Mutating an antibody against an Immunity protein 35 domain

The target is an Immunity protein 35 domain-containing protein from Oxalobacteraceae.

Target sequence: MSPINDSSALKLAEAKVRELGAACGDEFEIFGEETQEIEQGWVFFYNSADYVRTRNPLSALAGNGPLLVLRDGRIAVLSTSVSWQEAVIQVPHAETGWVA

Starting antibody Fv (H: marks heavy-chain and L: light-chain residues, numbered sequentially; target residues have no prefix): VH: EVQLVESGGGLVQPGGSLRLSCAASGFTFSSHSIHWVRKAPGKGLEWVARILPSSGYTRYADSVKGRFTISADTSKNTAYLQMNSLRAEDTAVYYCSRIDYGLRMTLAYWGQGTLVTVSS VL: DIQMTQSPSSLSASVGDRVTITCRASQDIDDDLAWYQEKPGKAPKLLIYSATSLQSGVPSRFSGSRSGTDFTLTISSLQPEDFATYYCQQTNDFLDTFGQGTKVEIK

A model of the two together, with the target as the first chain:
Amino acid sequence: MSPINDSSALKLAEAKVRELGAACGDEFEIFGEETQEIEQGWVFFYNSADYVRTRNPLSALAGNGPLLVLRDGRIAVLSTSVSWQEAVIQVPHAETGWVA
Amino acid sequence: EVQLVESGGGLVQPGGSLRLSCAASGFTFSSHSIHWVRKAPGKGLEWVARILPSSGYTRYADSVKGRFTISADTSKNTAYLQMNSLRAEDTAVYYCSRIDYGLRMTLAYWGQGTLVTVSS
Amino acid sequence: DIQMTQSPSSLSASVGDRVTITCRASQDIDDDLAWYQEKPGKAPKLLIYSATSLQSGVPSRFSGSRSGTDFTLTISSLQPEDFATYYCQQTNDFLDTFGQGTKVEIK
Repeated sequence: MSPINDSSALKLAEAKVRELGAACGDEFEIFGEETQEIEQGWVFFYNSADYVRTRNPLSALAGNGPLLVLRDGRIAVLSTSVSWQEAVIQVPHAETGWVA
Repeated sequence: EVQLVESGGGLVQPGGSLRLSCAASGFTFSSHSIHWVRKAPGKGLEWVARILPSSGYTRYADSVKGRFTISADTSKNTAYLQMNSLRAEDTAVYYCSRIDYGLRMTLAYWGQGTLVTVSS
Repeated sequence: DIQMTQSPSSLSASVGDRVTITCRASQDIDDDLAWYQEKPGKAPKLLIYSATSLQSGVPSRFSGSRSGTDFTLTISSLQPEDFATYYCQQTNDFLDTFGQGTKVEIK
């Protein structure tokens, strides 16, 4: 299968972010401007829709690890305990294109 | 300010080769994919290739796969398009472009273009 | 592959006219559509992204709309500097796909 493109990666990340928000009864949104493209794919950052829109610190989420979308379309939620650069290395199969 | 400047275009015979350059400034070159898009006379825009400079990850349109090679030199903030086995249908203005991740991955930044003419 | 069908291929209009250009996608592409303006000897310029969002610095006479898989670029009052070719582009799938273009000529 061909690798996915940037827009497809964004859509997958948005779907995951929507799922995470729904699980909490909240609306989450991707900080599009914070997105990082790396060899393995894309790292997307998200927060509550209110925080993304207003930067009100009372709306900021805790424990909202960024999402790694691999070029084959698989998604991992990255740990917040380290930098995202370190977290990407720690994801099983990130270098091989698989994540859980 | 983001700037992209293409160079290296010119007249070449069918079967010949050219290398185009895209000099980039105003952003972190290594972490942003650079794209080539071309416009042939009397036709629309056609995406050609992309590269992520930090990794060398590339993709090509089927129309150029095997003939064109995109590359990048992060020490010079410059991407290149090596065009081999050129055909008349490769005649076009070639633009380099960069996506804006905050504008839903659209090609928001473009250079002025460089003309490639493939003619006997 | 997603096919973008852009119409008309060309049109002539007078300064002050309302101009409408349409793109139809061969399948659902959500709002993943951008509009570009191209003038001879100059690079394409992004006008609209996400179907309806106006890029910074683009005059408000430009607007985009969507109805299902039909997308429309409207220039509410054509100005002399709007004489150009316009392209839609979808970014929903594996490759960026551009429409064939619409050349807007001033009568």

All structures and effects on binding described here are computational judgments from a prediction model, not measurements.

The first candidate changed D to L at position L:93 and L to R at position L:95, both in CDR-L3. Predicted binding was much weaker than for the starting design, which remained the reference. L:D93 had hydrogen-bonded to N5 through the backbone, while L:L95 had no steady contact. Leucine can make the same backbone bond, so the contacts do not explain why the complex could no longer be modelled reliably.

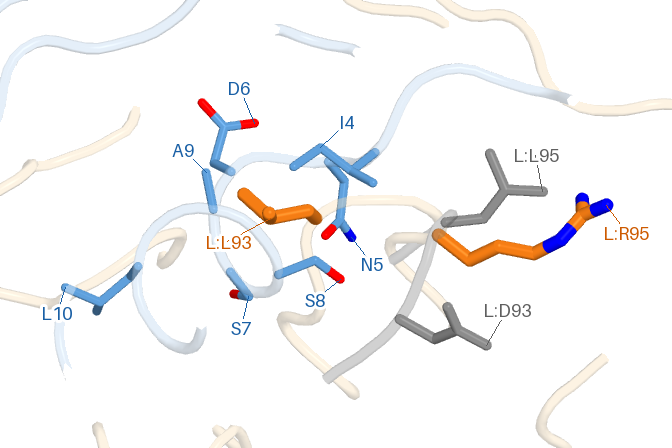
D to L at L:93 and L to R at L:95, overlaid on the reference pose near N5 and S8, with old side chains gray, new ones orange and target residues blue. Here and below, any dashes link polar atoms that lie close in one sampled model; the text follows the consensus of the predictions, so the two can differ.

The second candidate combined Y to F at position H:57 in CDR-H2 with T to S at position L:91 in CDR-L3. It outperformed the reference in silico and replaced it. The H:57 ring, now without its hydroxyl, moved from R71 to W98. L:T91 had only grazed N5 and S7, whereas serine formed backbone hydrogen bonds to both, perhaps because losing a methyl group let the loop settle closer. Together these changes apparently outweighed losing the H:R50 salt bridge to E37 and the H:R59 contact with P3.

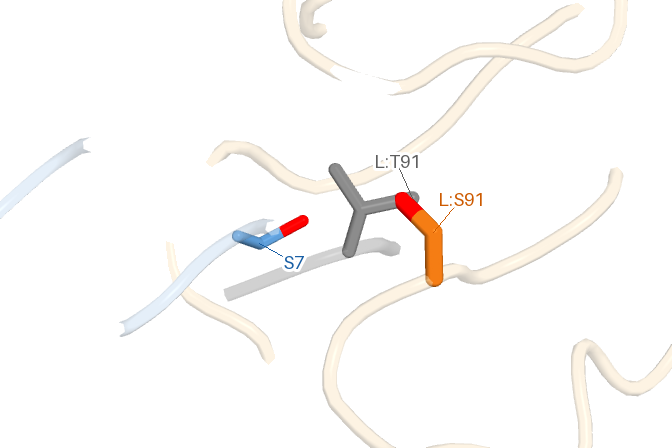
T to S at L:91, beside S7.

Next came F to Y at position H:57 and R to Q at position H:104 in CDR-H3. The pair was computed to be very unfavorable, with no dependable binding pose. H:F57 had rested on W98, and H:R104 had lain against L10 while forming a salt bridge with E14. Tyrosine had been tolerated in the starting design, so suspicion falls on glutamine, which lacks the charge to pair with E14.

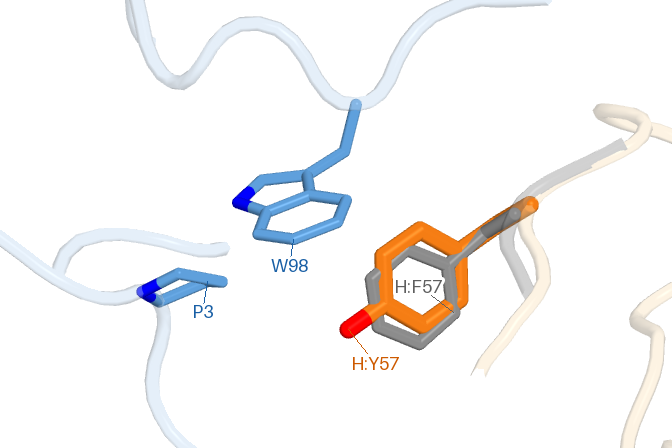
F to Y at H:57, overlaid on the reference pose near P3 and W98.

The fourth candidate changed S to D at position H:55 and G to I at position H:56 in CDR-H2, along with D to L at position L:93. The result was a large predicted loss, and the antibody's placement became uncertain. H:S55 had sat against E39, which could repel an aspartate. H:G56 had no steady contact, though a branched residue might strain the loop there. L:D93 was only brushing N5, but leucine at this position had now appeared in two large losses.

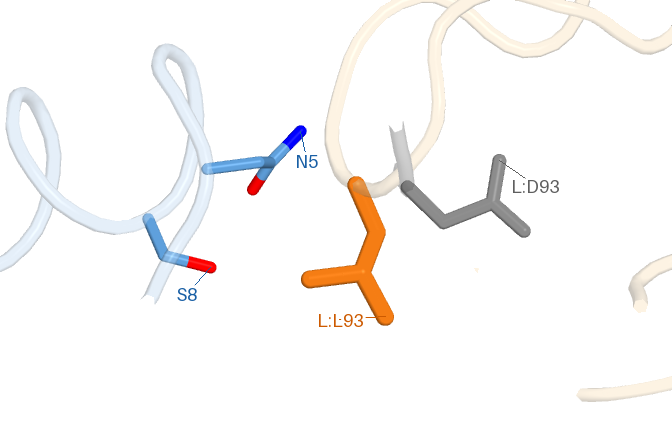
D to L at L:93, overlaid on the reference pose near N5 and S8.

Two neighbors in CDR-H3 then changed, Y to R at position H:101 and G to S at position H:102. Predicted binding was weaker. The tyrosine had covered T35 and E37 and hydrogen-bonded to E37. Arginine stayed on T35 and bonded to its backbone but gave up E37, so a nearby opposite charge did not guarantee a salt bridge. Serine, like glycine, hardly reached E33. New contacts elsewhere, including a salt bridge from L:D31 to K11, did not compensate.

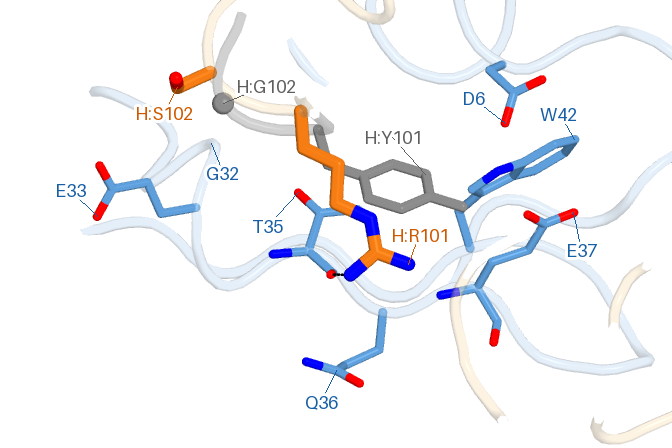
Y to R at H:101 and G to S at H:102, near E33, T35 and E37.

The sixth candidate paired S to T at position H:55 with R to E at position H:104. It underperformed badly in silico and yielded no trustworthy pose. Threonine added only a methyl group beside E39. The charge reversal is the likelier cause, since it replaced the salt-bridge partner of E14 with another acid.

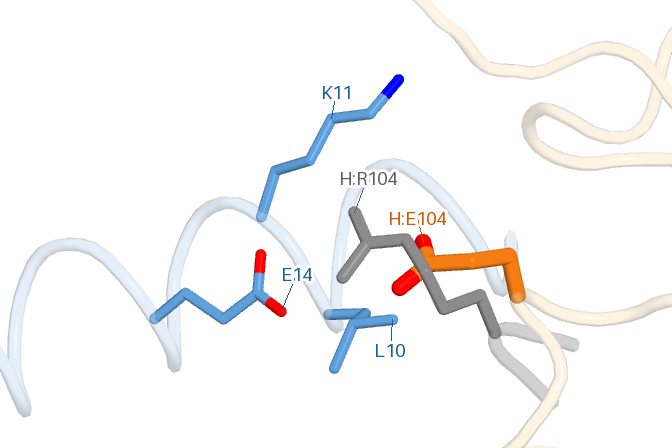
R to E at H:104, overlaid on the reference pose near L10, K11 and E14.

The seventh carried S to G at position H:55, G to K at position H:102 and D to E at position L:96 in CDR-L3. This was a predicted gain and became the reference. Lysine lay against E33, which glycine had scarcely touched, plausibly suiting that acidic patch, while H:G55 largely let go of E39. L:96, previously without a steady contact, now approached the like-charged D6, a possible cost. Elsewhere, H:R50 recovered its salt bridge to E37, H:F57 met R71 and H:I99 met D6, although H:Y101 lost its E37 contacts. No single mutation can be credited.

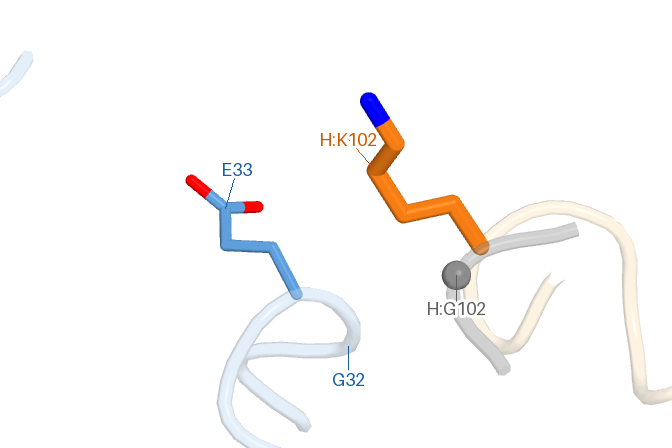
G to K at H:102, near G32 and E33.

In CDR-H1, the next candidate changed S to I at position H:31 and S to H at position H:33. Predicted binding was far weaker, and no reliable complex emerged. H:S31 had hydrogen-bonded to Q36 and paired backbone to backbone with E37, while H:S33 had also bonded to E37. Larger side chains may have crowded this close polar fit.

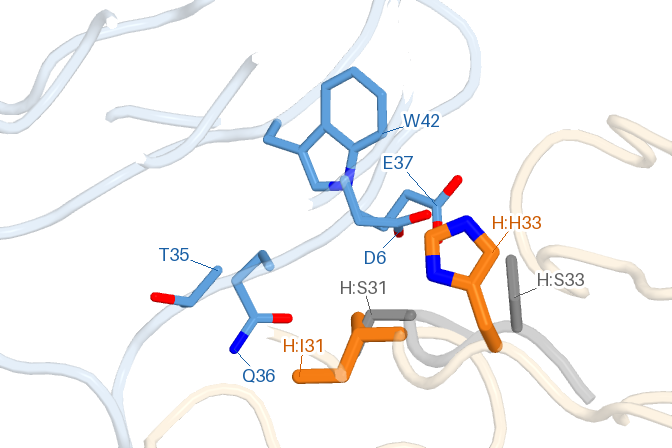
S to I at H:31 and S to H at H:33, overlaid on the reference pose near Q36 and E37.

The ninth candidate made S to A at position H:54 in CDR-H2 and F to I at position L:94 in CDR-L3. Predicted binding was stronger, and both mutations entered the reference. H:54 remained peripheral, skimming E39 instead of E37. Isoleucine kept phenylalanine's contacts with P3 and N5 but dropped I4. The smaller hydrophobic side chain may have let its neighbors seat better: H:R50 gained a hydrogen bond to N5, L:D32 one to S7, and L:D31 a salt bridge to K11. H:S31 lost its bond to Q36.

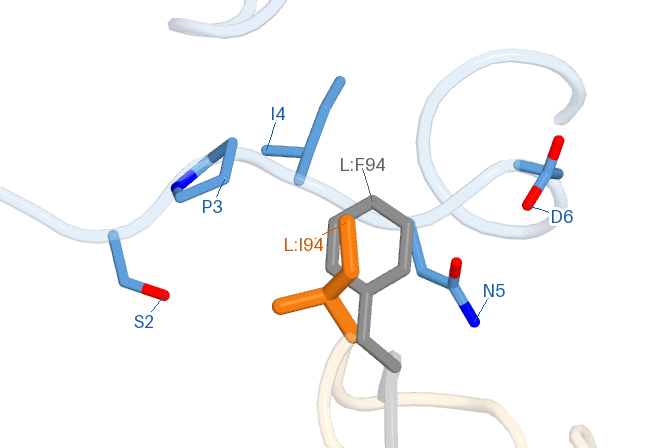
F to I at L:94, beside P3, I4 and N5.

The tenth changed S to G at position H:31, K to Q at position H:102 and D to N at position L:30 in CDR-L1. A large predicted loss followed, with the pose left in doubt. H:S31 was by then only grazing Q36 and E37, but the other mutations each removed a complementary charge, one against E33 and one in a salt bridge with K11. Earlier references had managed without lysine at H:102, making L:30 the stronger suspect.

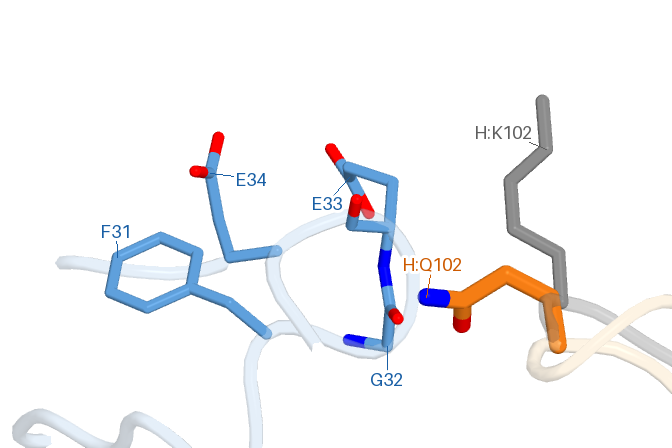
K to Q at H:102, overlaid on the reference pose near G32 and E33.

The eleventh brought R to W at position H:104, with D to E at position L:30 and D to Q at position L:31 in CDR-L1. These were computed to be strongly unfavorable and gave no convincing pose. Tryptophan might cover L10 as arginine had, but could not form a salt bridge with E14. Both aspartates had paired with K11, and now one was lengthened and the other neutralized. Charge pairing along this target helix was probably disrupted.

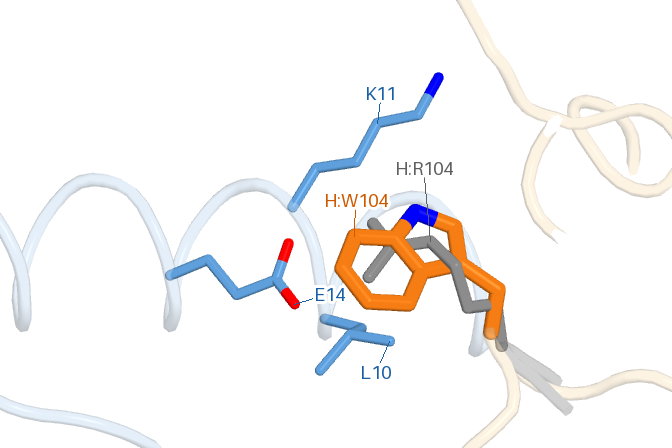
R to W at H:104, near L10, K11 and E14.

Then came L to I at position H:52 in CDR-H2 and E to S at position L:96. The candidate fell far behind the reference in silico and could not be placed with confidence. H:L52 had nestled against E37 and I38, where isoleucine, which branches nearer the backbone, might fit poorly. L:E96, though close to D6, was hydrogen-bonding to N5 in this reference, and serine may be too short to do so.

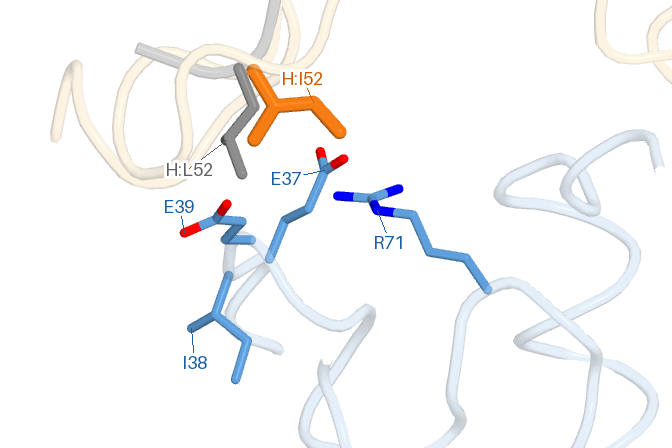
L to I at H:52, overlaid on the reference pose near E37, I38 and E39.

The thirteenth candidate changed S to Y at position H:31 and S to G at position H:33. It was computed to be unfavorable. Tyrosine turned a marginal contact into packing against Q36, I38 and W84, with a backbone bond to E37. Glycine, however, lost the H:S33 hydrogen bond to E37, and H:R50 lost its bond to N5. These bonds may have mattered more than the added surface and a new bond from H:Y101 to the E37 backbone.

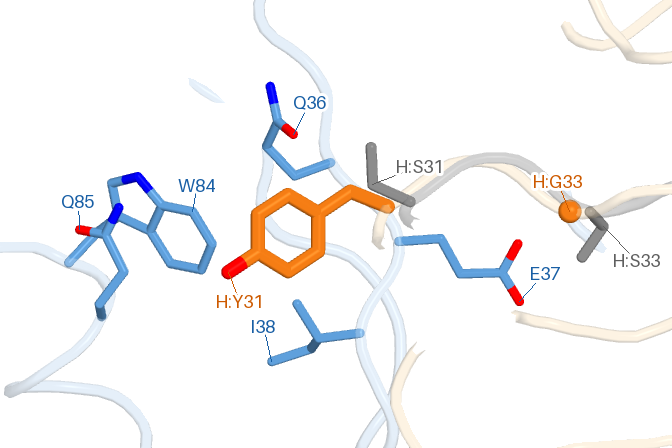
S to Y at H:31 and S to G at H:33, near Q36, E37, I38 and W84.

Two CDR-H2 mutations followed, A to L at position H:54 and F to L at position H:57. They underperformed in silico. H:L54 reached I38, where alanine had only skimmed E39, and H:L57 exchanged the ring's contacts with P3 and R71 for E39 and W98. H:S31 regained its bond to Q36, but H:R50 lost its salt bridge to E37 and L:I94 left P3. A flat ring may suit P3 and R71 better than leucine does.

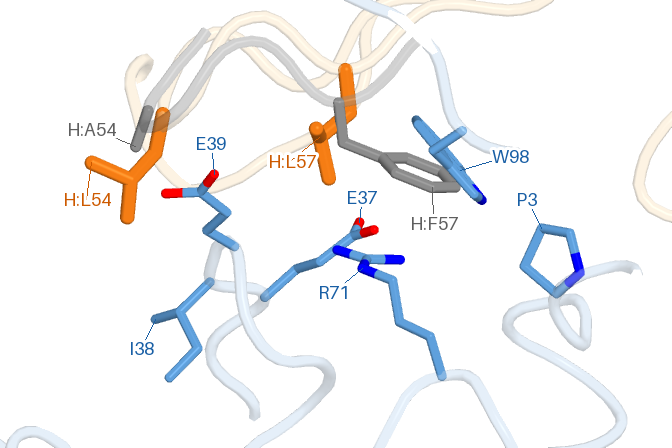
A to L at H:54 and F to L at H:57, near P3, I38, E39, R71 and W98.

Another candidate combined M to R at position H:105 in CDR-H3 with D to Y at position L:30. Predicted binding weakened sharply, leaving no credible pose. Methionine had fitted among D6, S7, L10 and F44, a partly hydrophobic site where a charge could be costly despite the nearby acid. Tyrosine also removed the means for L:30 to form a salt bridge with K11.

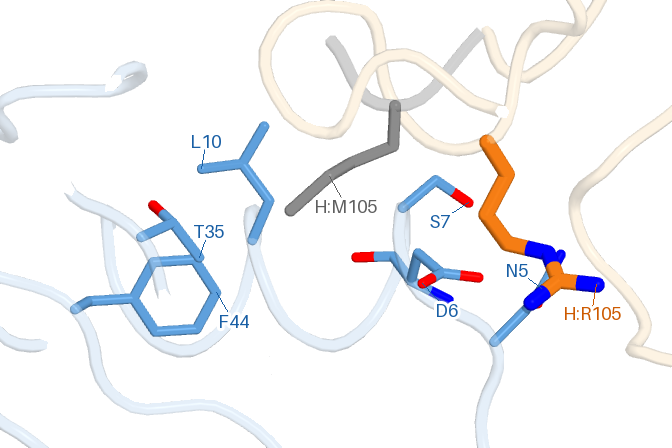
M to R at H:105, overlaid on the reference pose near D6, S7, L10 and F44.

The sixteenth candidate changed S to P at position H:33, F to N at position H:57 and I to E at position L:94. The outcome was a predicted loss. Proline could not donate serine's hydrogen bond to E37. Asparagine kept R71 but lost P3, and glutamate only brushed the P3 and N5 surface that isoleucine had covered. H:R59 also left P3, and H:R50 lost its links to N5 and D6. New contacts from H:Y101 and H:K102 apparently could not offset this looser hold on the target's N-terminus.

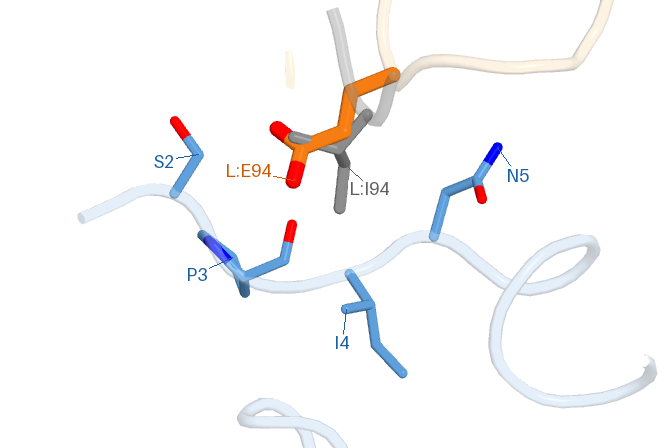
I to E at L:94, beside P3, I4 and N5.

The ninth candidate was the best overall, with a confidently modelled interface and much stronger predicted binding than the start. It carried A54, G55, F57 and K102 in the heavy chain, and S91, I94 and E96 in the light chain.

Final sequence: VH: EVQLVESGGGLVQPGGSLRLSCAASGFTFSSHSIHWVRKAPGKGLEWVARILPAGGFTRYADSVKGRFTISADTSKNTAYLQMNSLRAEDTAVYYCSRIDYKLRMTLAYWGQGTLVTVSS VL: DIQMTQSPSSLSASVGDRVTITCRASQDIDDDLAWYQEKPGKAPKLLIYSATSLQSGVPSRFSGSRSGTDFTLTISSLQPEDFATYYCQQSNDILETFGQGTKVEIK

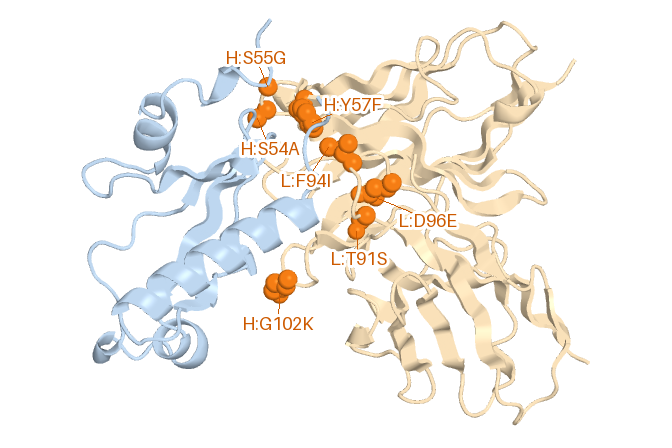
The final complex, with the target pale blue, the antibody pale orange and side chains that differ from the start as orange spheres.

The predictions favor a binder that matches this target's charges: arginine at H:104 for E14, aspartates at L:30 to L:32 around K11, arginine at H:50 for D6 and E37, and lysine at H:102 beside E33. They favor hydrogen bonds from H:S33 to E37 and from L:S91, L:D93 and L:E96 to N5. Packing is best supplied by H:M105 against L10 and F44, H:L52 against E37 and I38, H:Y101 against T35, and H:F57 and L:I94 around P3, with small residues at H:54 and H:55.

The predictions argue against replacing H:R104, L:D30 or H:S33, putting leucine at L:93 or arginine at H:105, and making the residues around P3 polar. Since mutations always came in groups, each of these preferences remains an inference.